An arginine on a β-strand, its long side chain ending in a positive charge, marks the binding site on this glycosyltransferase family 2 protein from Listeria booriae. The binder is a nanobody, with both chains numbered sequentially rather than by an antibody scheme. All structures and effects on binding described here are computed, not measured.

Target sequence: MENERISIIMPSYNSAKTIERAIQSVLAQTYQNLELLIIDDDSSDETCHIIQKIADERIRLIRLKQNGGSAVARNTGIEVATGRYIAFLDSDDRLASKKISMTARFHDCQ

Starting nanobody: QVQLQESGGGLVQAGGSLRLSCAASGTIDSINQAGWYRQAPGKEREFVATIYLSGSTYYADSVKGRFTISRDNAKNTVYLQMNSLKPEDTAVYYCAVLIGRYTPDLYWGQGTQVTVSS

Structure prediction before any mutation:
Amino acid sequence: MENERISIIMPSYNSAKTIERAIQSVLAQTYQNLELLIIDDDSSDETCHIIQKIADERIRLIRLKQNGGSAVARNTGIEVATGRYIAFLDSDDRLASKKISMTARFHDCQ
Amino acid sequence: QVQLQESGGGLVQAGGSLRLSCAASGTIDSINQAGWYRQAPGKEREFVATIYLSGSTYYADSVKGRFTISRDNAKNTVYLQMNSLKPEDTAVYYCAVLIGRYTPDLYWGQGTQVTVSS
Repeated sequence: MENERISIIMPSYNSAKTIERAIQSVLAQTYQNLELLIIDDDSSDETCHIIQKIADERIRLIRLKQNGGSAVARNTGIEVATGRYIAFLDSDDRLASKKISMTARFHDCQ
Repeated sequence: QVQLQESGGGLVQAGGSLRLSCAASGTIDSINQAGWYRQAPGKEREFVATIYLSGSTYYADSVKGRFTISRDNAKNTVYLQMNSLKPEDTAVYYCAVLIGRYTPDLYWGQGTQVTVSS
């Protein structure tokens, strides 16, 4: 578990005001072997532009072609996740600063 | 509009090799990231391999050392070289391609069957 990839799925919709701090809280984690899957539910504000400006190879942005809601976004993230473990984080939330390895919600990737 | 054409699947004996191809056509800006996923009967789709825009690769543990993902950007094609095949590799293999440099759209292929007999 200590070196296993963790996929963090972040559904995103019109989150320009909060998305950057949500992303930075993930990137600031001491656990480095992670991917941040941002599934954008067809935002019309600056959300995608803000995400694109953050240069980190662990960020994977996927834009849905039309707004399908948070369930569609979560399912898309699960389908493309490459990690052994999956965690969810809302685009208007922050991880407690340093403890992703202890608090990841375990989900069977079957 | 983008179309993905997978090819290269088939029946092969254990220990054998197959090379899968996924060719993208239509209105292609650029292939950002591409990957292969597989689904065995009665199971959920699972990750196999991905190749990033940088050329870096990542593999599921079950295929690491046996499978190699690669890409030919001039042909808009992604490959999966599958060596040392095992019966548990039997599945429908799907390519997934992110197209667009900045706000990439996800496209899935229709799948190609790989059957590995013992």

That arginine is target R60, on a strand that continues through L61, I62 and R63. The nanobody's CDR3 loop lies along this strand, CDR1 and CDR2 reach target R60 and R5 respectively, and the framework covers target V80 and T82. Every replacement is made in the nanobody, and each variant is compared with the parent sequence, the best design up to that point.

## Variant 1: Y52D, L98F, P104I

In CDR2, Y52 hydrogen-bonds to target R5. In CDR3, L98 rests on target I62, while P104 touches target L61 and pairs its backbone with target R63. Replacing all three puts the variant far behind in the prediction. No reliable binding geometry emerges, and no single replacement can be blamed.

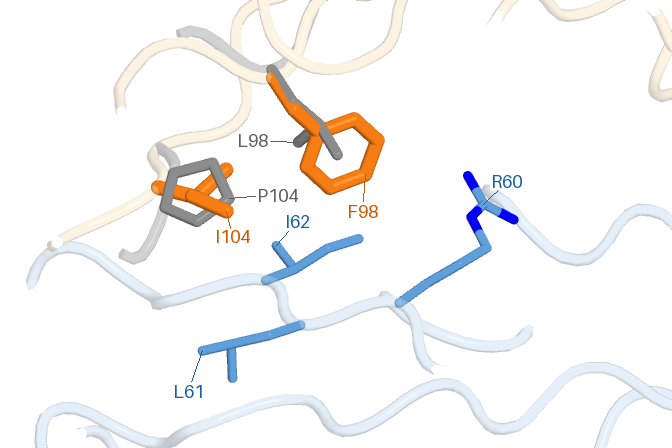
P104I and L98F laid onto the parent's pose near target R60, L61 and I62, with old side chains gray, new ones orange and target residues blue. Only one of the repeated predictions is pictured each time, with dashes for its possible hydrogen bonds; some don't hold up in repeat predictions, and the text doesn't count them.

## Variant 2: P104A

Only the proline beside target L61 and R63 changes. This variant comes out behind, with an uncertain placement. Proline restricts the backbone, so alanine may leave this version of the loop less well organized.

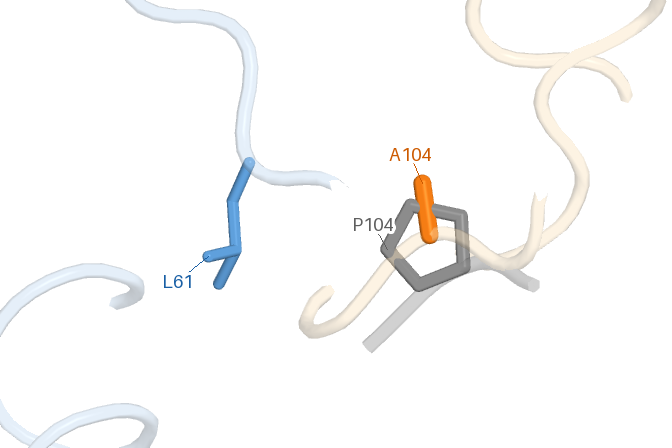
P104A beside target L61.

## Variant 3: Y102T, T103V, P104A

P104A returns with two CDR3 neighbors: Y102 leans on target Q52 and hydrogen-bonds to it through the backbone, and T103 grazes target C48, Q52 and R63. The combination comes out ahead and becomes the parent sequence.

T102 still bonds to target Q52, V103 nestles against target Q52, L61 and R63, and A104 pairs its backbone with both L61 and R63. Unlike proline, alanine has a backbone NH to donate. Since it loses alone, its value apparently depends on its neighbors.

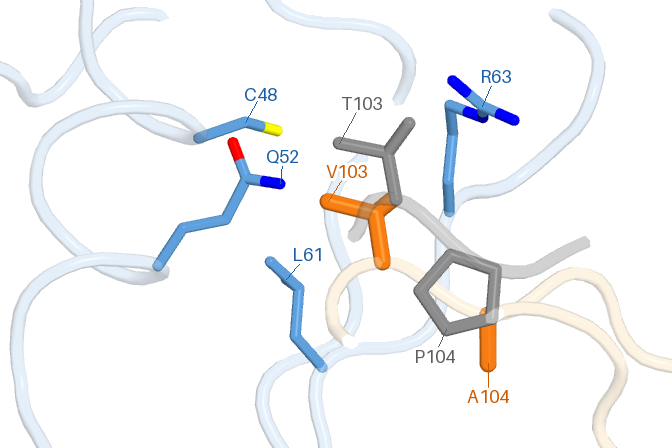
T103V and P104A among target C48, Q52, L61 and R63.

## Variant 4: L98F, L106G

These CDR3 leucines cover hydrophobic target residues, L98 meeting I62 and L106 meeting V80. The prediction places the variant far behind, without a dependable pose. Glycine probably leaves V80 poorly covered, though the two effects are not separated.

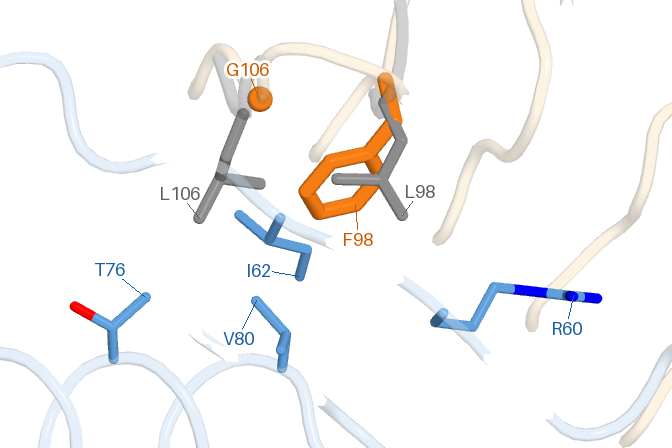
L98F and L106G laid onto the parent's pose near target R60, I62, T76 and V80.

## Variant 5: Q33H

Q33 in CDR1 lies against target R60 and hydrogen-bonds to it. With histidine, the design falls far behind and its placement is unresolved. The rigid ring may fit this parent's interface less easily than flexible glutamine.

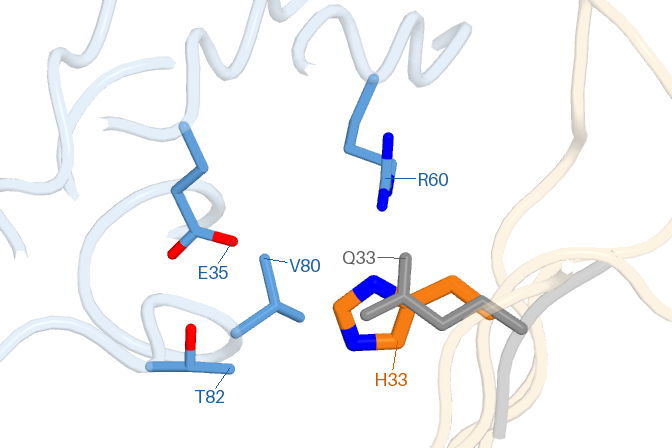
Q33H near target E35, R60, V80 and T82.

## Variant 6: Q33T, Y58E

The glutamine at target R60 changes along with Y58, a CDR2 tyrosine spanning target R5 and T82. This pair comes out far behind, and no trustworthy complex is modelled. Threonine may be too short to reach R60, and glutamate lacks tyrosine's broad face.

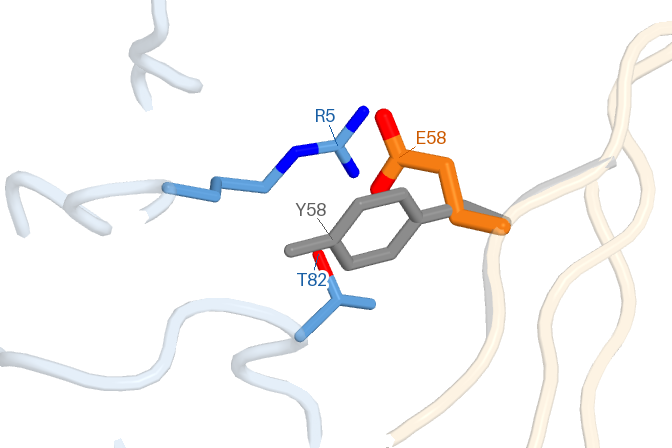
Y58E laid onto the parent's pose beside target R5 and T82.

## Variant 7: T102G, V103G

T102 bonds to target Q52, and V103 touches target Q52, L61 and R63. Removing both side chains brings the design out ahead in the prediction, and the glycines enter the parent sequence.

They only brush target L61, but A104 now rests on target R63, L106 reaches target I62, and S54 in CDR2 bonds to target E57. T50 and W108 lose their contacts with target T82 and E79, respectively. A smaller, more flexible loop plausibly lets the neighbors settle closer to the strand.

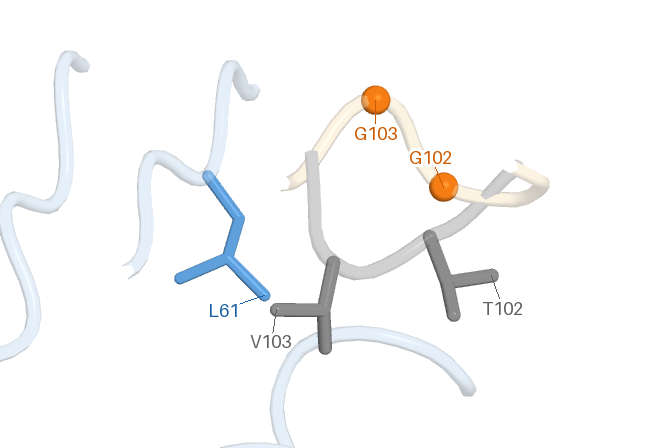
V103G and T102G near target L61, with the old binder laid onto the new pose.

## Variant 8: T50D

T50 in CDR2 makes only a glancing contact with target T82. Aspartate here comes out behind. It forms a salt bridge with target R5 but sits near the negative target E35, while Y52 loses its bond to R5 and L98 leaves target I62. Repulsion and lost contacts seem to outweigh the new charge pair.

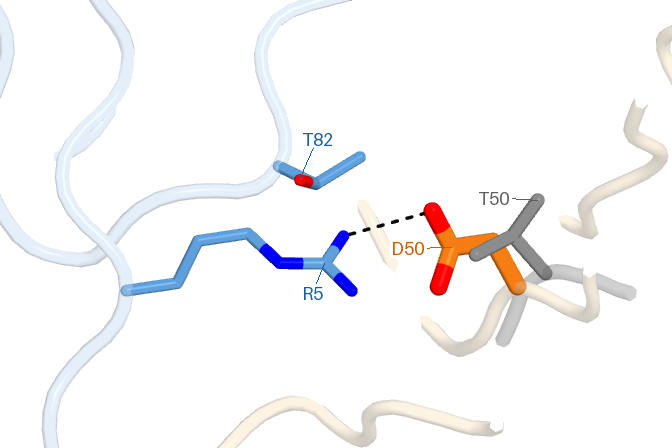
T50D beside target R5 and T82.

## Variant 9: Y52R, R101G

Y52 bonds to target R5 and leans on target R60, whereas R101 in CDR3 has no steady partner. The result is far behind the parent sequence, with no settled pose. An arginine between two target arginines is a likely liability, although glycine could also disturb the loop.

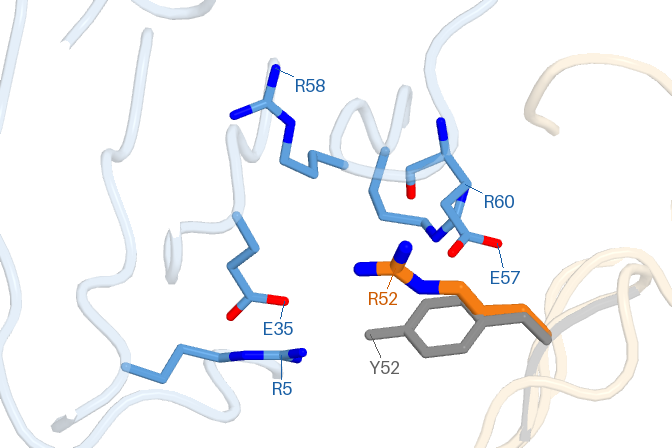
Y52R laid onto the parent's pose among target R5, E35, E57, R58 and R60.

## Variant 10: Y58R, D105E

Y58 covers target R5 and T82, and D105 in CDR3 forms a salt bridge with target R63. In the prediction, this variant ends far behind. R58 bonds to the backbone of target T82 but brings positive charge close to target R5. The longer E105 loses the bridge and only skims target K65. Either change could be costly.

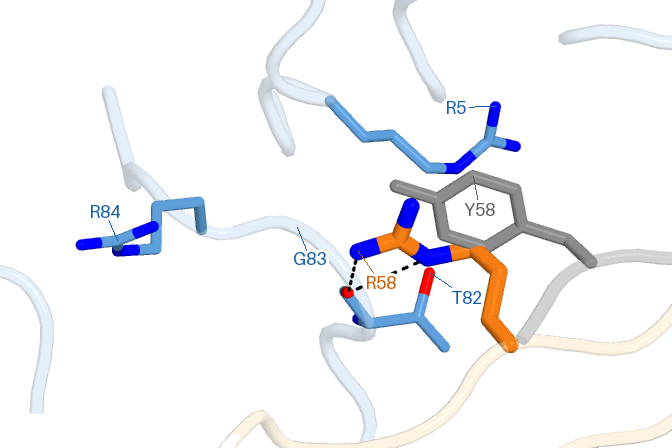
Y58R near target R5, T82, G83 and R84.

## Variant 11: N32S, G103S

N32 in CDR1 lightly touches target R60, as G103 does target L61. The two serines come out about level, so the parent sequence stays. S32 has no steady contact, while S103 rests on target L61. The contact changes at S54, A104, L106, T50 and W108 from variant 7 reverse, suggesting an even trade.

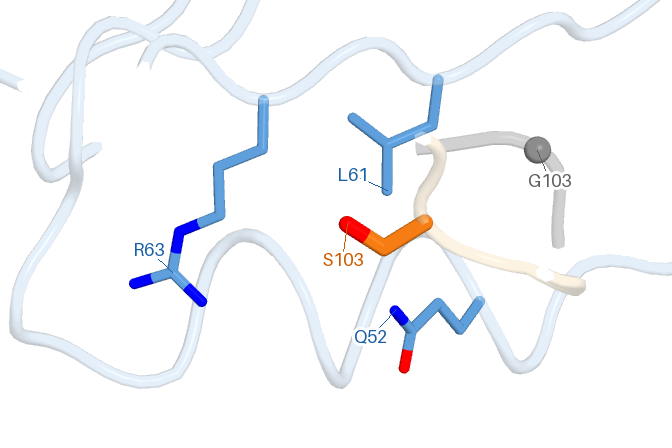
G103S near target Q52, L61 and R63, with the old binder laid onto the new pose.

## Variant 12: Q33H, R101Y, G103Y

Q33 bonds to target R60, R101 lacks a steady contact, and G103 grazes target L61. Together the replacements come out far behind.

Y103 bonds to target D40 and touches target C48, Q52, L61 and R63, and Y101 brushes Q52. However, H33 meets target R60 without a hydrogen bond, A104 no longer rests on target R63, and L106 leaves target I62. The added bulk may displace contacts that matter more.

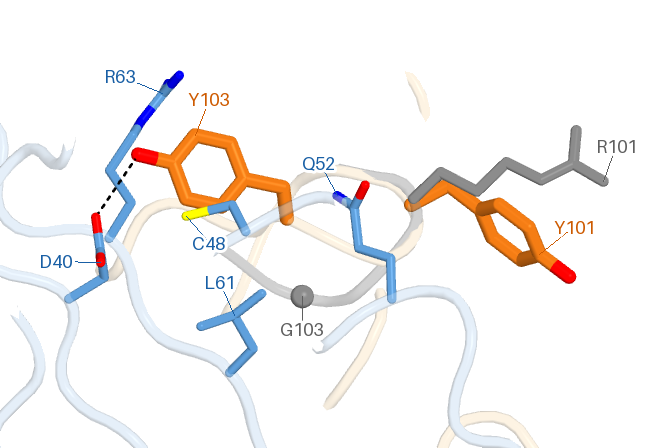
G103Y and R101Y near target D40, C48, Q52, L61 and R63, with the old binder laid onto the new pose.

## Variant 13: Y58R

The tyrosine over target R5 and T82 is now replaced alone. Arginine leaves the design far behind, with no reliable placement. This replacement is therefore sufficient for a large predicted loss, probably by removing the ring and confronting R5 with like charge.

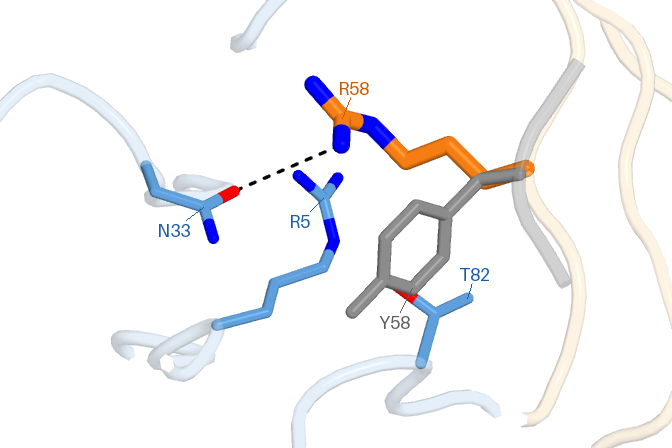
Y58R near target R5, N33 and T82.

## Variant 14: L98K, A104D, D105Y

L98 touches target I62, A104 pairs with the backbone of target R63, and D105 engages that arginine's charge. The prediction puts this variant far behind and yields no credible pose. Placing lysine on a hydrophobic patch, crowding the strand with aspartate and removing the salt bridge could each contribute.

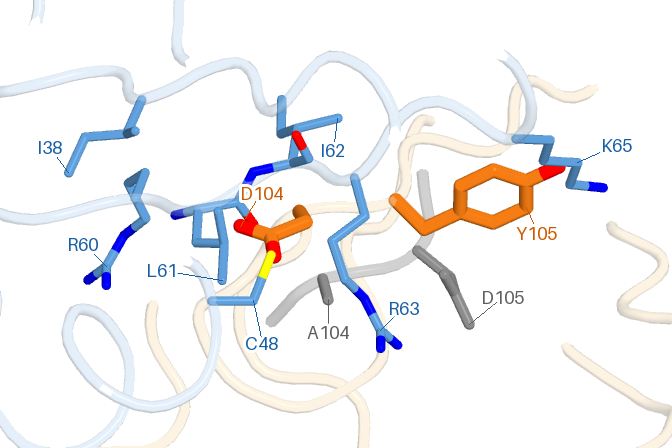
A104D and D105Y laid onto the parent's pose near target I38, C48, R60, L61, I62, R63 and K65.

## Variant 15: L98Y, L106Y

Both leucines touch target I62, and L106 also covers target V80. With tyrosines, the variant comes out behind. Y106 keeps both contacts, but Y98 moves from I62 to target R60. Framework D61 gains a salt bridge with target R84, while D105 loses its bridge, Y58 leaves target T82 and W108 leaves target V80. Two large, polar-tipped rings may shift the whole interface.

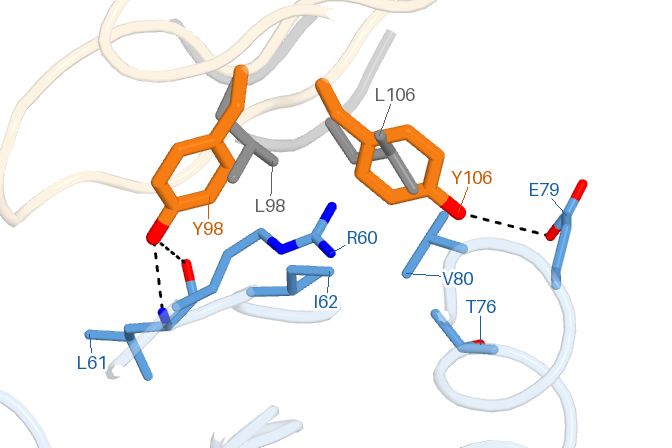
L98Y and L106Y near target R60, L61, I62, T76, E79 and V80.

## Variant 16: Y58M

An uncharged, flexible side chain replaces the tyrosine spanning target R5 and T82. Methionine finishes far behind in the prediction. It retains R5 but loses T82, which suggests that tyrosine's broad shape matters in addition to its lack of charge.

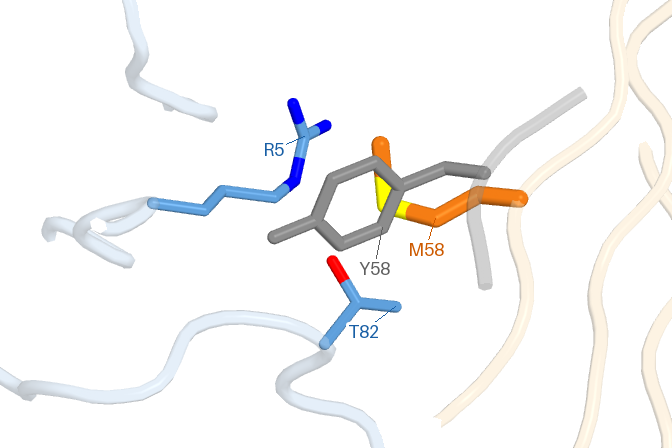
Y58M beside target R5 and T82.

## Variant 17: L98F

The leucine on target I62 becomes phenylalanine, this time alone. The variant comes out ahead and is the new parent sequence.

F98 touches both target I62 and R60. N32 and the G103 backbone gain hydrogen bonds to R60, and the R101 backbone bonds to target Q52, while Q33 keeps its bond to R60 but no longer lies against it. The nonpolar ring appears to fill the space better. Its losses in variants 1 and 4 may reflect the accompanying replacements or the older loop.

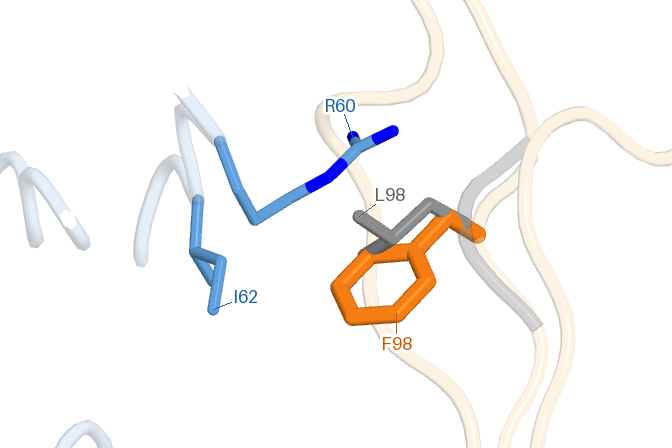
L98F beside target R60 and I62.

## Variant 18: N32Y, Y58E, D105N

N32 now bonds to target R60, Y58 still spans target R5 and T82, and D105 only grazes target R63. This combination lands far behind, its pose undetermined. Loss of Y58 is a likely contributor, given the other replacements there, but it is not isolated.

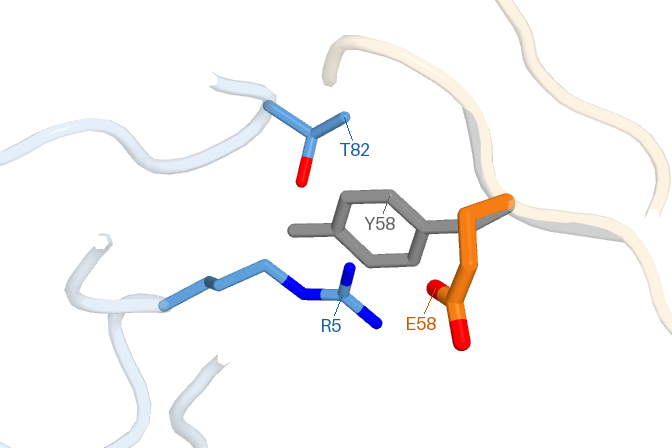
Y58E laid onto the parent's pose near target R5 and T82.

## Variant 19: I28S, Q33H

In CDR1, I28 has no steady target contact and Q33 bonds to target R60. The pair comes out ahead in the prediction and is retained.

H33 keeps the bond, and S28 has no steady partner. F98 trades target R60 for V80, R101 settles against target Q52, and N32 and G103 lose their bonds to R60. Histidine may be accommodated differently than in variants 5 and 12 now that F98 and S28 are present, but the contacts do not clearly explain the gain.

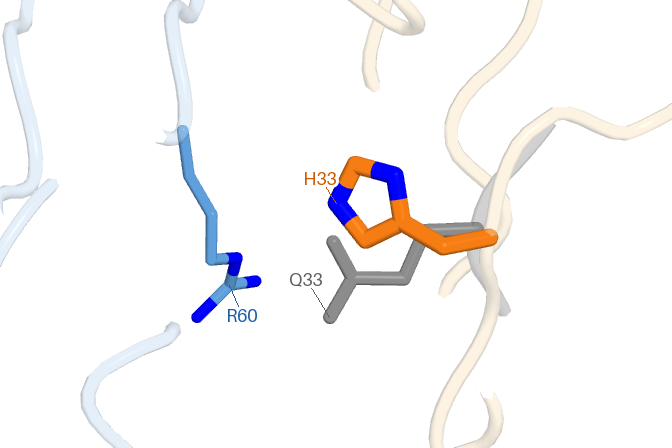
Q33H beside target R60.

## What the target wants

Variant 19 is the best design overall, far ahead of the start and with a confidently predicted interface. It carries I28S, Q33H, L98F, Y102G, T103G and P104A.

Final nanobody: QVQLQESGGGLVQAGGSLRLSCAASGTSDSINHAGWYRQAPGKEREFVATIYLSGSTYYADSVKGRFTISRDNAKNTVYLQMNSLKPEDTAVYYCAVFIGRGGADLYWGQGTQVTVSS

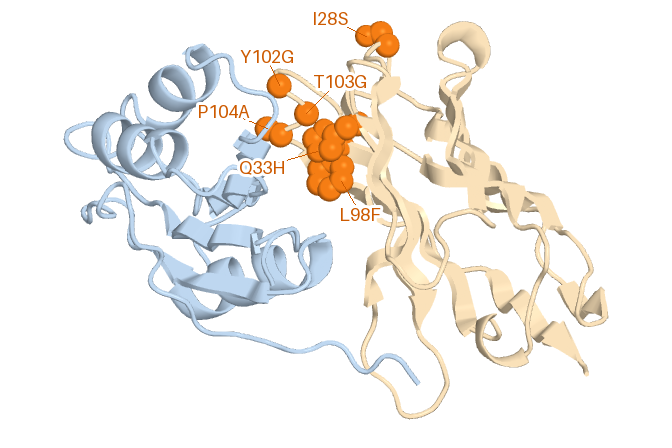
The final complex, with the target pale blue, the nanobody pale orange and side chains that differ from the start as orange spheres.

The predictions favor hydrophobic cover for target I62 and V80, supplied by nanobody F98 and L106, with framework Y37 and W108 also on V80 and F47 on target T82. They favor small residues at nanobody positions 102 to 104, where A104 pairs its backbone with target R63. Next to these, D105 forms salt bridges with target R63 and K65.

Around target R5 and R60, the favored partners are neutral: Y52 bonding to R5, a tyrosine at 58 spanning R5 and T82, and a hydrogen-bonding side chain at 33 for R60. Histidine serves there only in the final sequence context. Nanobody S54 and S56 add hydrogen bonds to target E57.

The predictions argue against replacing Y58, placing positive charge beside target R5, or placing negative charge beside target E35. Variants with a bulky residue at 103, or without leucine at 106, also fare poorly, though these changes never occur alone. Throughout, the favored side chains are those that fit while leaving their neighbors well seated.